Mutating a nanobody against uroporphyrinogen-III synthase

The starting design was a 118-residue nanobody set against one face of uroporphyrinogen-III synthase from Agrococcus. All structures and outcomes here were computed by modelling, and none was measured.

Target: MRVLIPRGGSWGDEVARLVAAAGFEPVVRPLVRTVPAEDQDALGRELARLADGGFDWLVVTSRSTVPVLPPVPGSVRVAAVGAATAAALRERGVPVDFVPARQSAAGLVAEWPVREGSAFWPRALDARPTVAEGLRRHGMRVTDVVAYRTVPVDAPALERGEPPIDAALVTSGSIARQVARLGLPAGARVIAIGEQTAEDCRALGLPVAGVAAQPSPAALVEALRASASEGA

Starting nanobody, numbered sequentially: QVQLVETGGGLVQAGGSLRLSCATSGFTIKDYYAGWYRQAPGKERELVASITPGGIAFYADSVKGRFTISRDNAKNTISLEMNSLKPDDTAVYYCNIWDLEDGEPLNWGQGTQVTVSS

This is the structural model for those sequences.
């Protein structure tokens, strides 16, 4: 079973190792890349406010945000959407004060621990408004800014691979759009990193065969294994 | 292969100055974020200064106004000018670089010890 892994780097290496340990063939093929936000002045102004301690909370909903961050003052509390994002923050020396038990934007909003104060949310260009709207309903003053964009890479059609892929691990809406554009081979299945990504895949007509219980490499590969056991 | 070598540490009296340098090899740094971290005994490593590929610098509150990070892309070096040093600045200092795509520090060097006496 050949499994498309749509990101490289250390994340891709870890997923490839877990896919191989599960008895499948990893195919690491980056489909998107992360590029700077277009409005660097707006981003720079809000990052300067963060660095000056001008927010009560920093909210981080993707590992892709972490490289953009300045040093974070100890006066700023930090929320991470999940364990992988929290680990990336901790590697930078940024303590994490809150991670929801349900590791998703929805869980972060549902379990949000306070009812007032300011929150800063540096986000993807195409991030859904779920976090900002949800935190505002809790009484937070939310400032958001585009911190990065995700763009497609120029990649060969997926259906022309020889041998073709049997599954694709899909970790974002932008990756879902690329898989759809490049052509998922007939009979191949999609494993989504979370329910929002699964909805994005379904809207594109992609065959979602599983959804990871957590947005982690281990949970993604476990969903892959479970799907392969049922559909074999 | 990416290698990072920190130099310029030493013993200095409070109020003194040091300049740290980070030589990088195995690639060109121009498209990378860069930063200086420090680790005091018994504490976690923390980012104290960072600089974007475009040269925008940020500082932790504890060093703001006293430290200056800079980069020289032609020489593949990252520097930290440290002024008005305090005993609390005593730590091993590490440089690192990261890109926007992967986001993780590439490698850790051995660091350079900075000791600030009263």

The nanobody's Tyr33 (CDR1), Phe58 (CDR2) and framework Leu47 covered a hydrophobic patch formed by target Leu47, Val68, Pro70 and Pro71, while framework Lys64 made a salt bridge with target Asp52. In CDR3, Trp98 and Leu100 lay on target Pro67, and the acidic residues beyond them reached target Ser10, Arg33 and Arg63.

Step 1. Thr52Leu with Leu100Phe was predicted to bind better. In CDR2, Thr52 had made no steady contact, whereas leucine reached target Leu47, plausibly extending the hydrophobic cover. Phe100 kept target Thr34 and Pro67 but gave up Val35 and Pro36. Other contacts shifted too, so neither mutation could take sole credit. The pair became part of the working design.

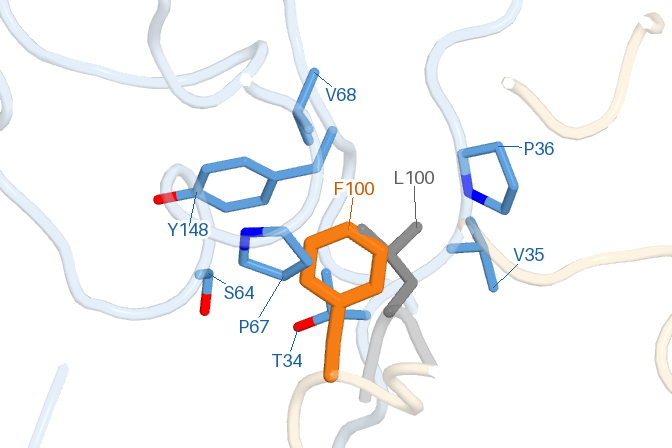
Leu100Phe near target Thr34, Pro36 and Pro67, with the old side chain gray, the new one orange and target residues blue. In every panel, a dashed line is a polar contact in that particular model; a bond that most other predictions lack is treated as absent in the text.

Step 2. Phe58Tyr was predicted to be severely damaging and was dropped. Phenylalanine had rested against target Leu47, Ala48 and Pro70; with tyrosine, the complex could not be modelled confidently. The only difference was a hydroxyl, which suggested that this nonpolar site had no room or partner for it.

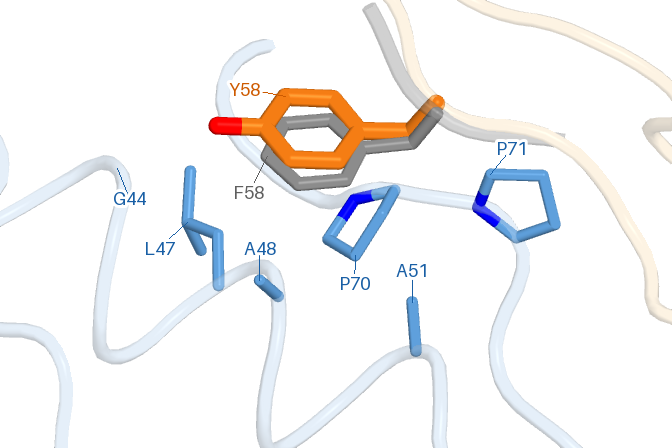
Phe58Tyr beside target Leu47, Ala48 and Pro70.

Step 3. Asp102Asn, in CDR3, was predicted to be advantageous and was kept. Both side chains only grazed target Gly8 and Gly9, with asparagine also brushing Arg63, and the nanobody's Leu47 gained contact with target Arg92. Removing a charge from this acidic loop may have helped, but the local contacts explained little.

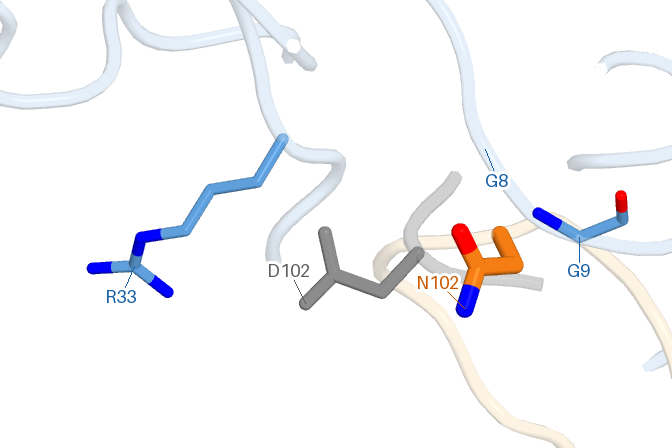
Asp102Asn near target Gly8, Gly9 and Arg33.

Step 4. With Ser50Trp and Asn102Leu, predicted binding became far worse, and both were discarded. Ser50, in CDR2, had sat lightly against target Leu69 to Pro71 and Arg92. Tryptophan pressed on Pro67 and Arg92 and hydrogen-bonded to the Pro67 backbone, while Leu102 met target Gly9. However, the nanobody's Leu47, Leu52 and Phe58 each lost a contact, as though the large ring had wedged its neighbours away.

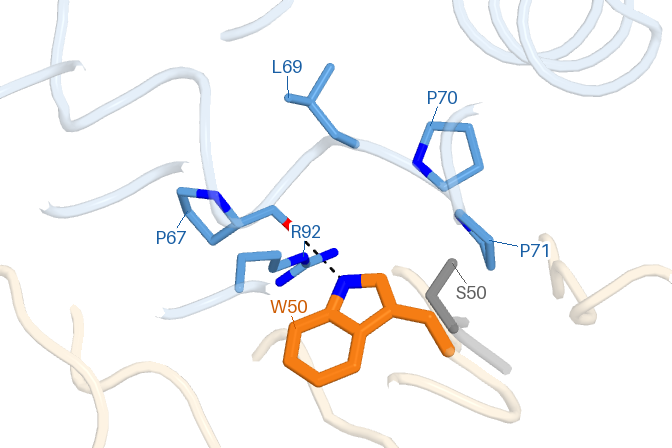
Ser50Trp among target Pro67, Leu69, Pro70, Pro71 and Arg92.

Step 5. Phe100Leu with Gly103Asn was predicted to improve binding. Restoring leucine sacrificed packing along target Thr34 to Pro36 and on Pro67, leaving only a light touch on Thr34. But where Gly103 had merely skimmed target Arg63, asparagine hydrogen-bonded to Ser64 and, through a backbone bond, to Arg63. The nanobody's Leu52 also reached target Val68. The new polar contacts were a plausible source of the gain, though untested alone, and both mutations were carried forward.

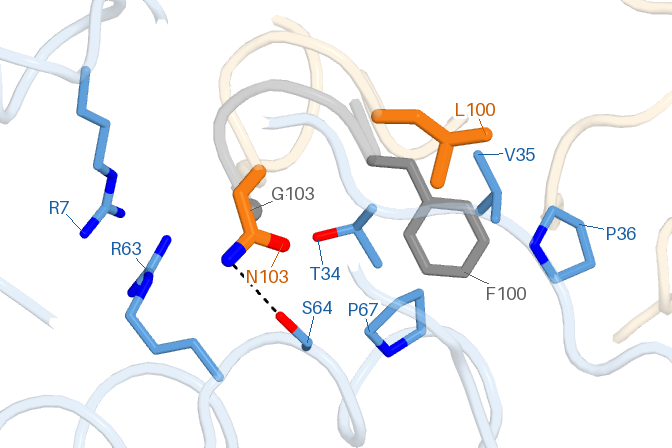
Phe100Leu and Gly103Asn near target Thr34, Arg63, Ser64 and Pro67.

Step 6. Tyr33Lys with Leu100Val was predicted to bind far worse and was rejected. No reliable pose emerged. Tyr33 had spanned target Pro36, Pro67 and Val68, while Leu100 hardly met the target, so replacing an aromatic ring with a charge on that nonpolar surface seemed the likelier cause.

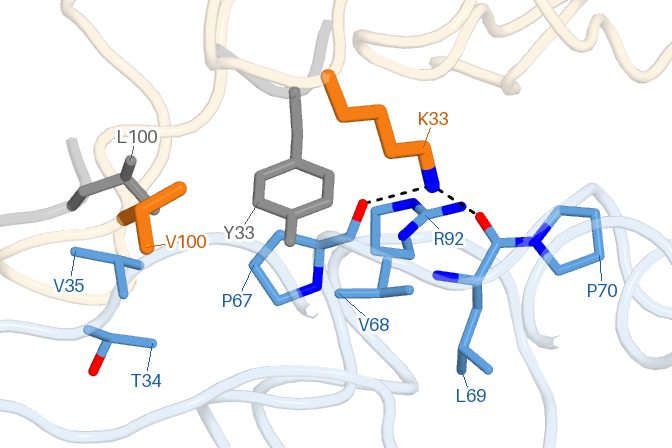
Tyr33Lys and Leu100Val near target Thr34, Pro67 and Val68.

Step 7. The combination of Ser50Asp and Leu100Phe was predicted to be damaging, so the working design stood. Asp50 formed a salt bridge with target Arg92, and Phe100 regained target Thr34 to Pro36, but the nanobody's Trp98 lost target Val66. The salt bridge may not have repaid the cost of stripping water from a carboxylate.

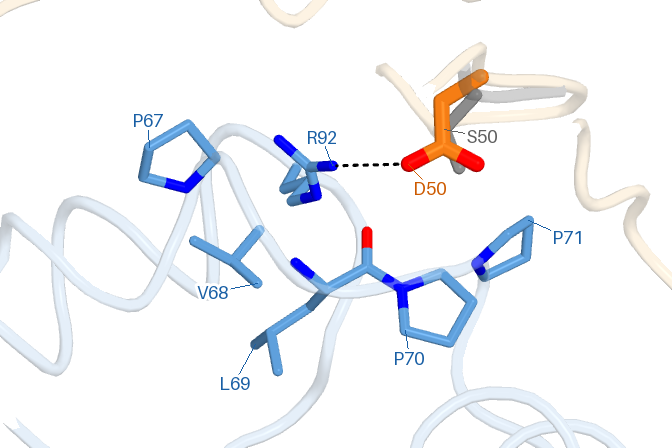
Ser50Asp near target Leu69, Pro70, Pro71 and Arg92.

Step 8. Ser50Ile with Phe58Lys gave far worse predicted binding and was set aside. The model found no convincing placement. Lysine removed the ring covering target Leu47, Ala48 and Pro70, and isoleucine added branched bulk where serine had fitted; either could have been responsible.

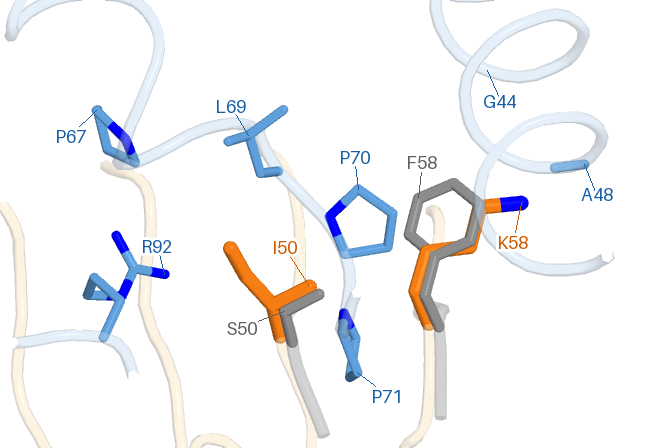
Phe58Lys and Ser50Ile near target Ala48, Pro70, Pro71 and Arg92.

Step 9. Gly54Glu and Ile56Arg, both in CDR2, were predicted to be tolerated. Glancing contacts became firmer, Glu54 with target Gln40 and Arg56 with target Gly44. These positions probably lay at the rim, where charges could stay in water. With no clear gain, neither was kept.

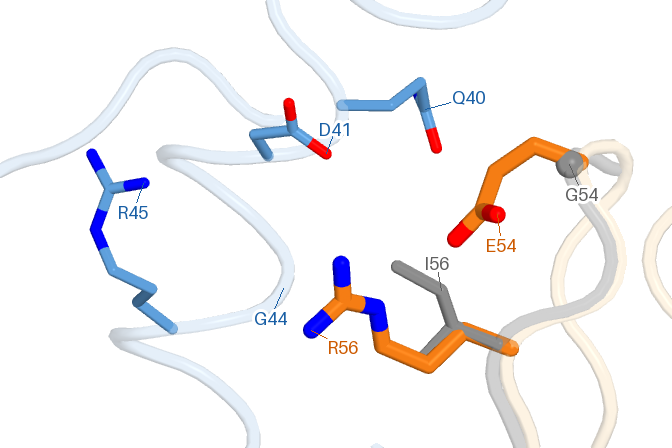
Ile56Arg and Gly54Glu beside target Gln40, Asp41, Gly44 and Arg45.

Step 10. Tyr59Arg left predicted binding about the same and was not adopted. Old and new residues alike only brushed target Pro71, suggesting that this CDR2 side chain contributed little.

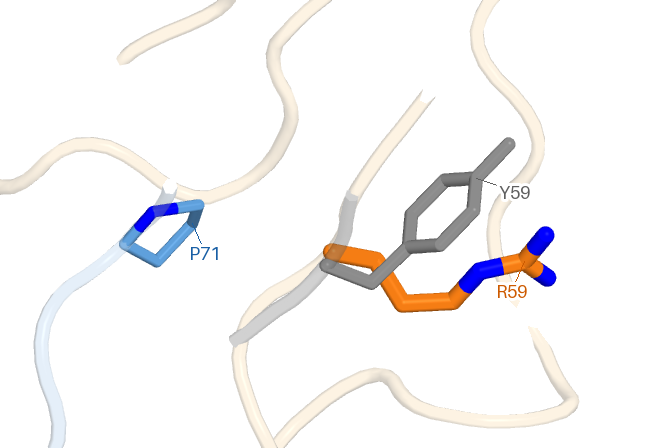
Tyr59Arg near target Pro71.

Step 11. Leu52Asp with Asn103Gly was predicted to be strongly damaging and was discarded. The nanobody shifted on the target. Asp52 left target Leu47 and Val68 for a faint contact with Gln40, Gly103 lost the bonds to target Arg63 and Ser64, and Asn102 came off target Gly8 and Gly9. Apparently a hydrophobic anchor and a polar one had gone together.

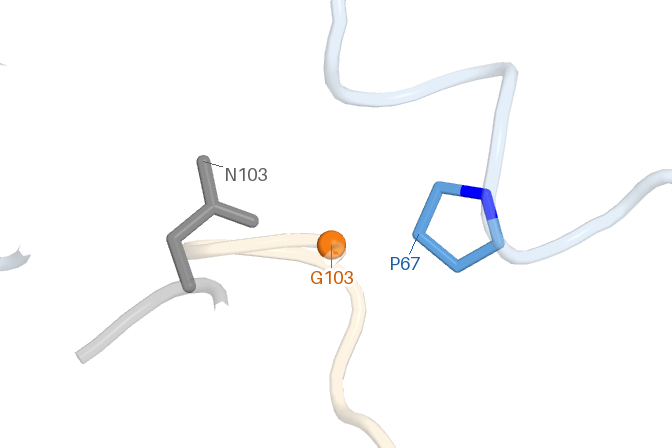
Asn103Gly near target Pro67, with the old binder laid onto the new pose.

Step 12. Predicted binding fell sharply with Tyr33Asp and Ser50Asn, and neither was retained. Asp33 still met target Pro67 and Val68 but lost Pro36, while Asn50 gained a hydrogen bond to the target's Leu69 backbone. As in step 6, a charge at position 33 probably suited the nonpolar surface poorly, although Asn50 may have shared the blame.

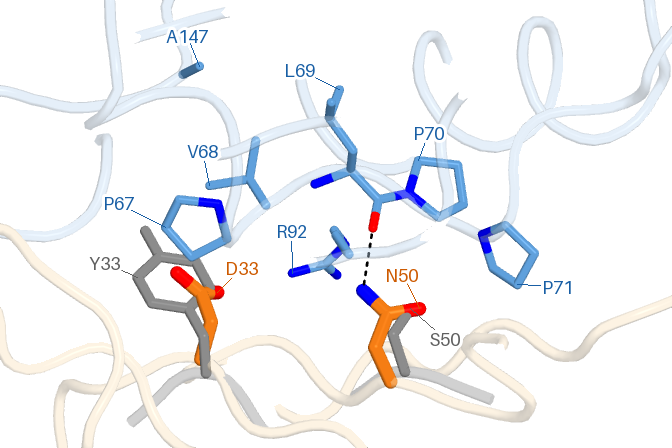
Tyr33Asp and Ser50Asn near target Pro67, Val68 and Leu69.

Step 13. Asn102Asp with Asn103Gln was predicted to bind much worse and was dropped. Gln103 hydrogen-bonded to target Arg7 and Ser64 but lost Arg63. Asp102 made no steady contact, whereas asparagine had by then been lying on target Gly8 and Gly9 and bonding to the Gly9 backbone. This agreed with step 3, though the longer glutamine may also have displaced the loop.

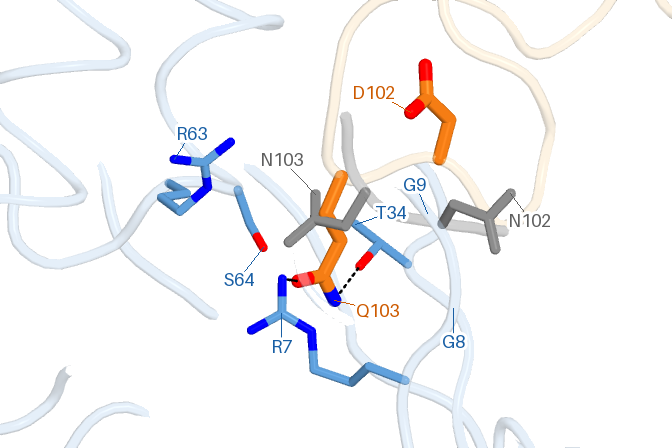
Asn103Gln and Asn102Asp near target Arg7, Gly8, Gly9, Arg63 and Ser64.

Step 14. Phe58Ala with Asn103Trp was predicted to be very damaging, leaving the working design unchanged. Trp103 lay against target Arg7, Arg63 and Ser64 and kept a hydrogen bond to Ser64. Alanine, however, scarcely reached the patch that Phe58 had covered, and the nanobody's Asp61 came close to the like-charged target Asp52. The missing ring was a likely cause, but the two effects could not be separated.

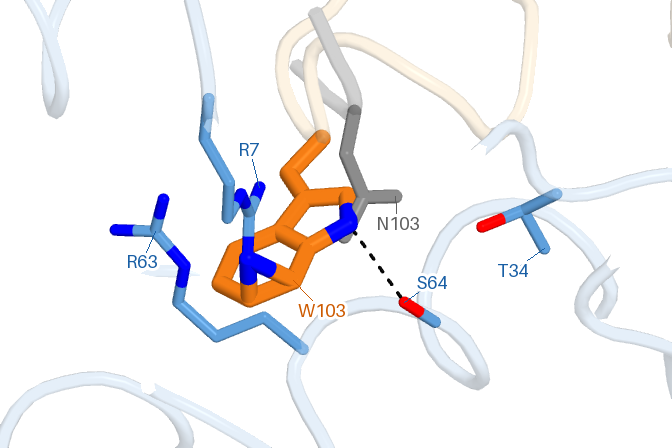
Asn103Trp among target Arg7, Thr34, Arg63 and Ser64.

The best design was the one from step 5, carrying Thr52Leu, Asp102Asn and Gly103Asn, with Leu100 restored. Its interface was modelled confidently, and it was predicted to bind far better than the start.

Final nanobody: QVQLVETGGGLVQAGGSLRLSCATSGFTIKDYYAGWYRQAPGKERELVASILPGGIAFYADSVKGRFTISRDNAKNTISLEMNSLKPDDTAVYYCNIWDLENNEPLNWGQGTQVTVSS

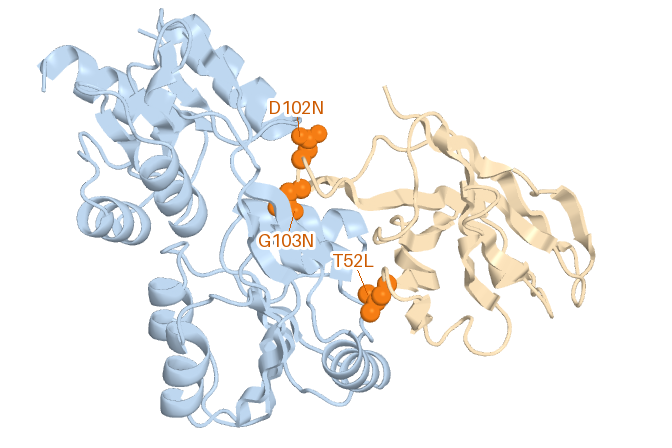
The final complex, with the target pale blue, the binder pale orange and side chains that differ from the start as orange spheres.

On this target, the predictions favored hydrophobic cover over Leu47, Pro67, Val68, Pro70 and Pro71, supplied by the nanobody's Tyr33, Leu47, Leu52, Phe58 and Trp98. Phe58 did not tolerate even an added hydroxyl. In CDR3 they favored short, neutral amides: Asn102 against the target's Gly8 and Gly9, and Asn103 bonding to its Arg63 and Ser64. The nanobody's positions 54, 56 and 59 accepted charges without benefit. The predictions argued against charges at its positions 33, 52, 58 and 102, and for keeping the small Ser50, although every replacement there came with a second mutation.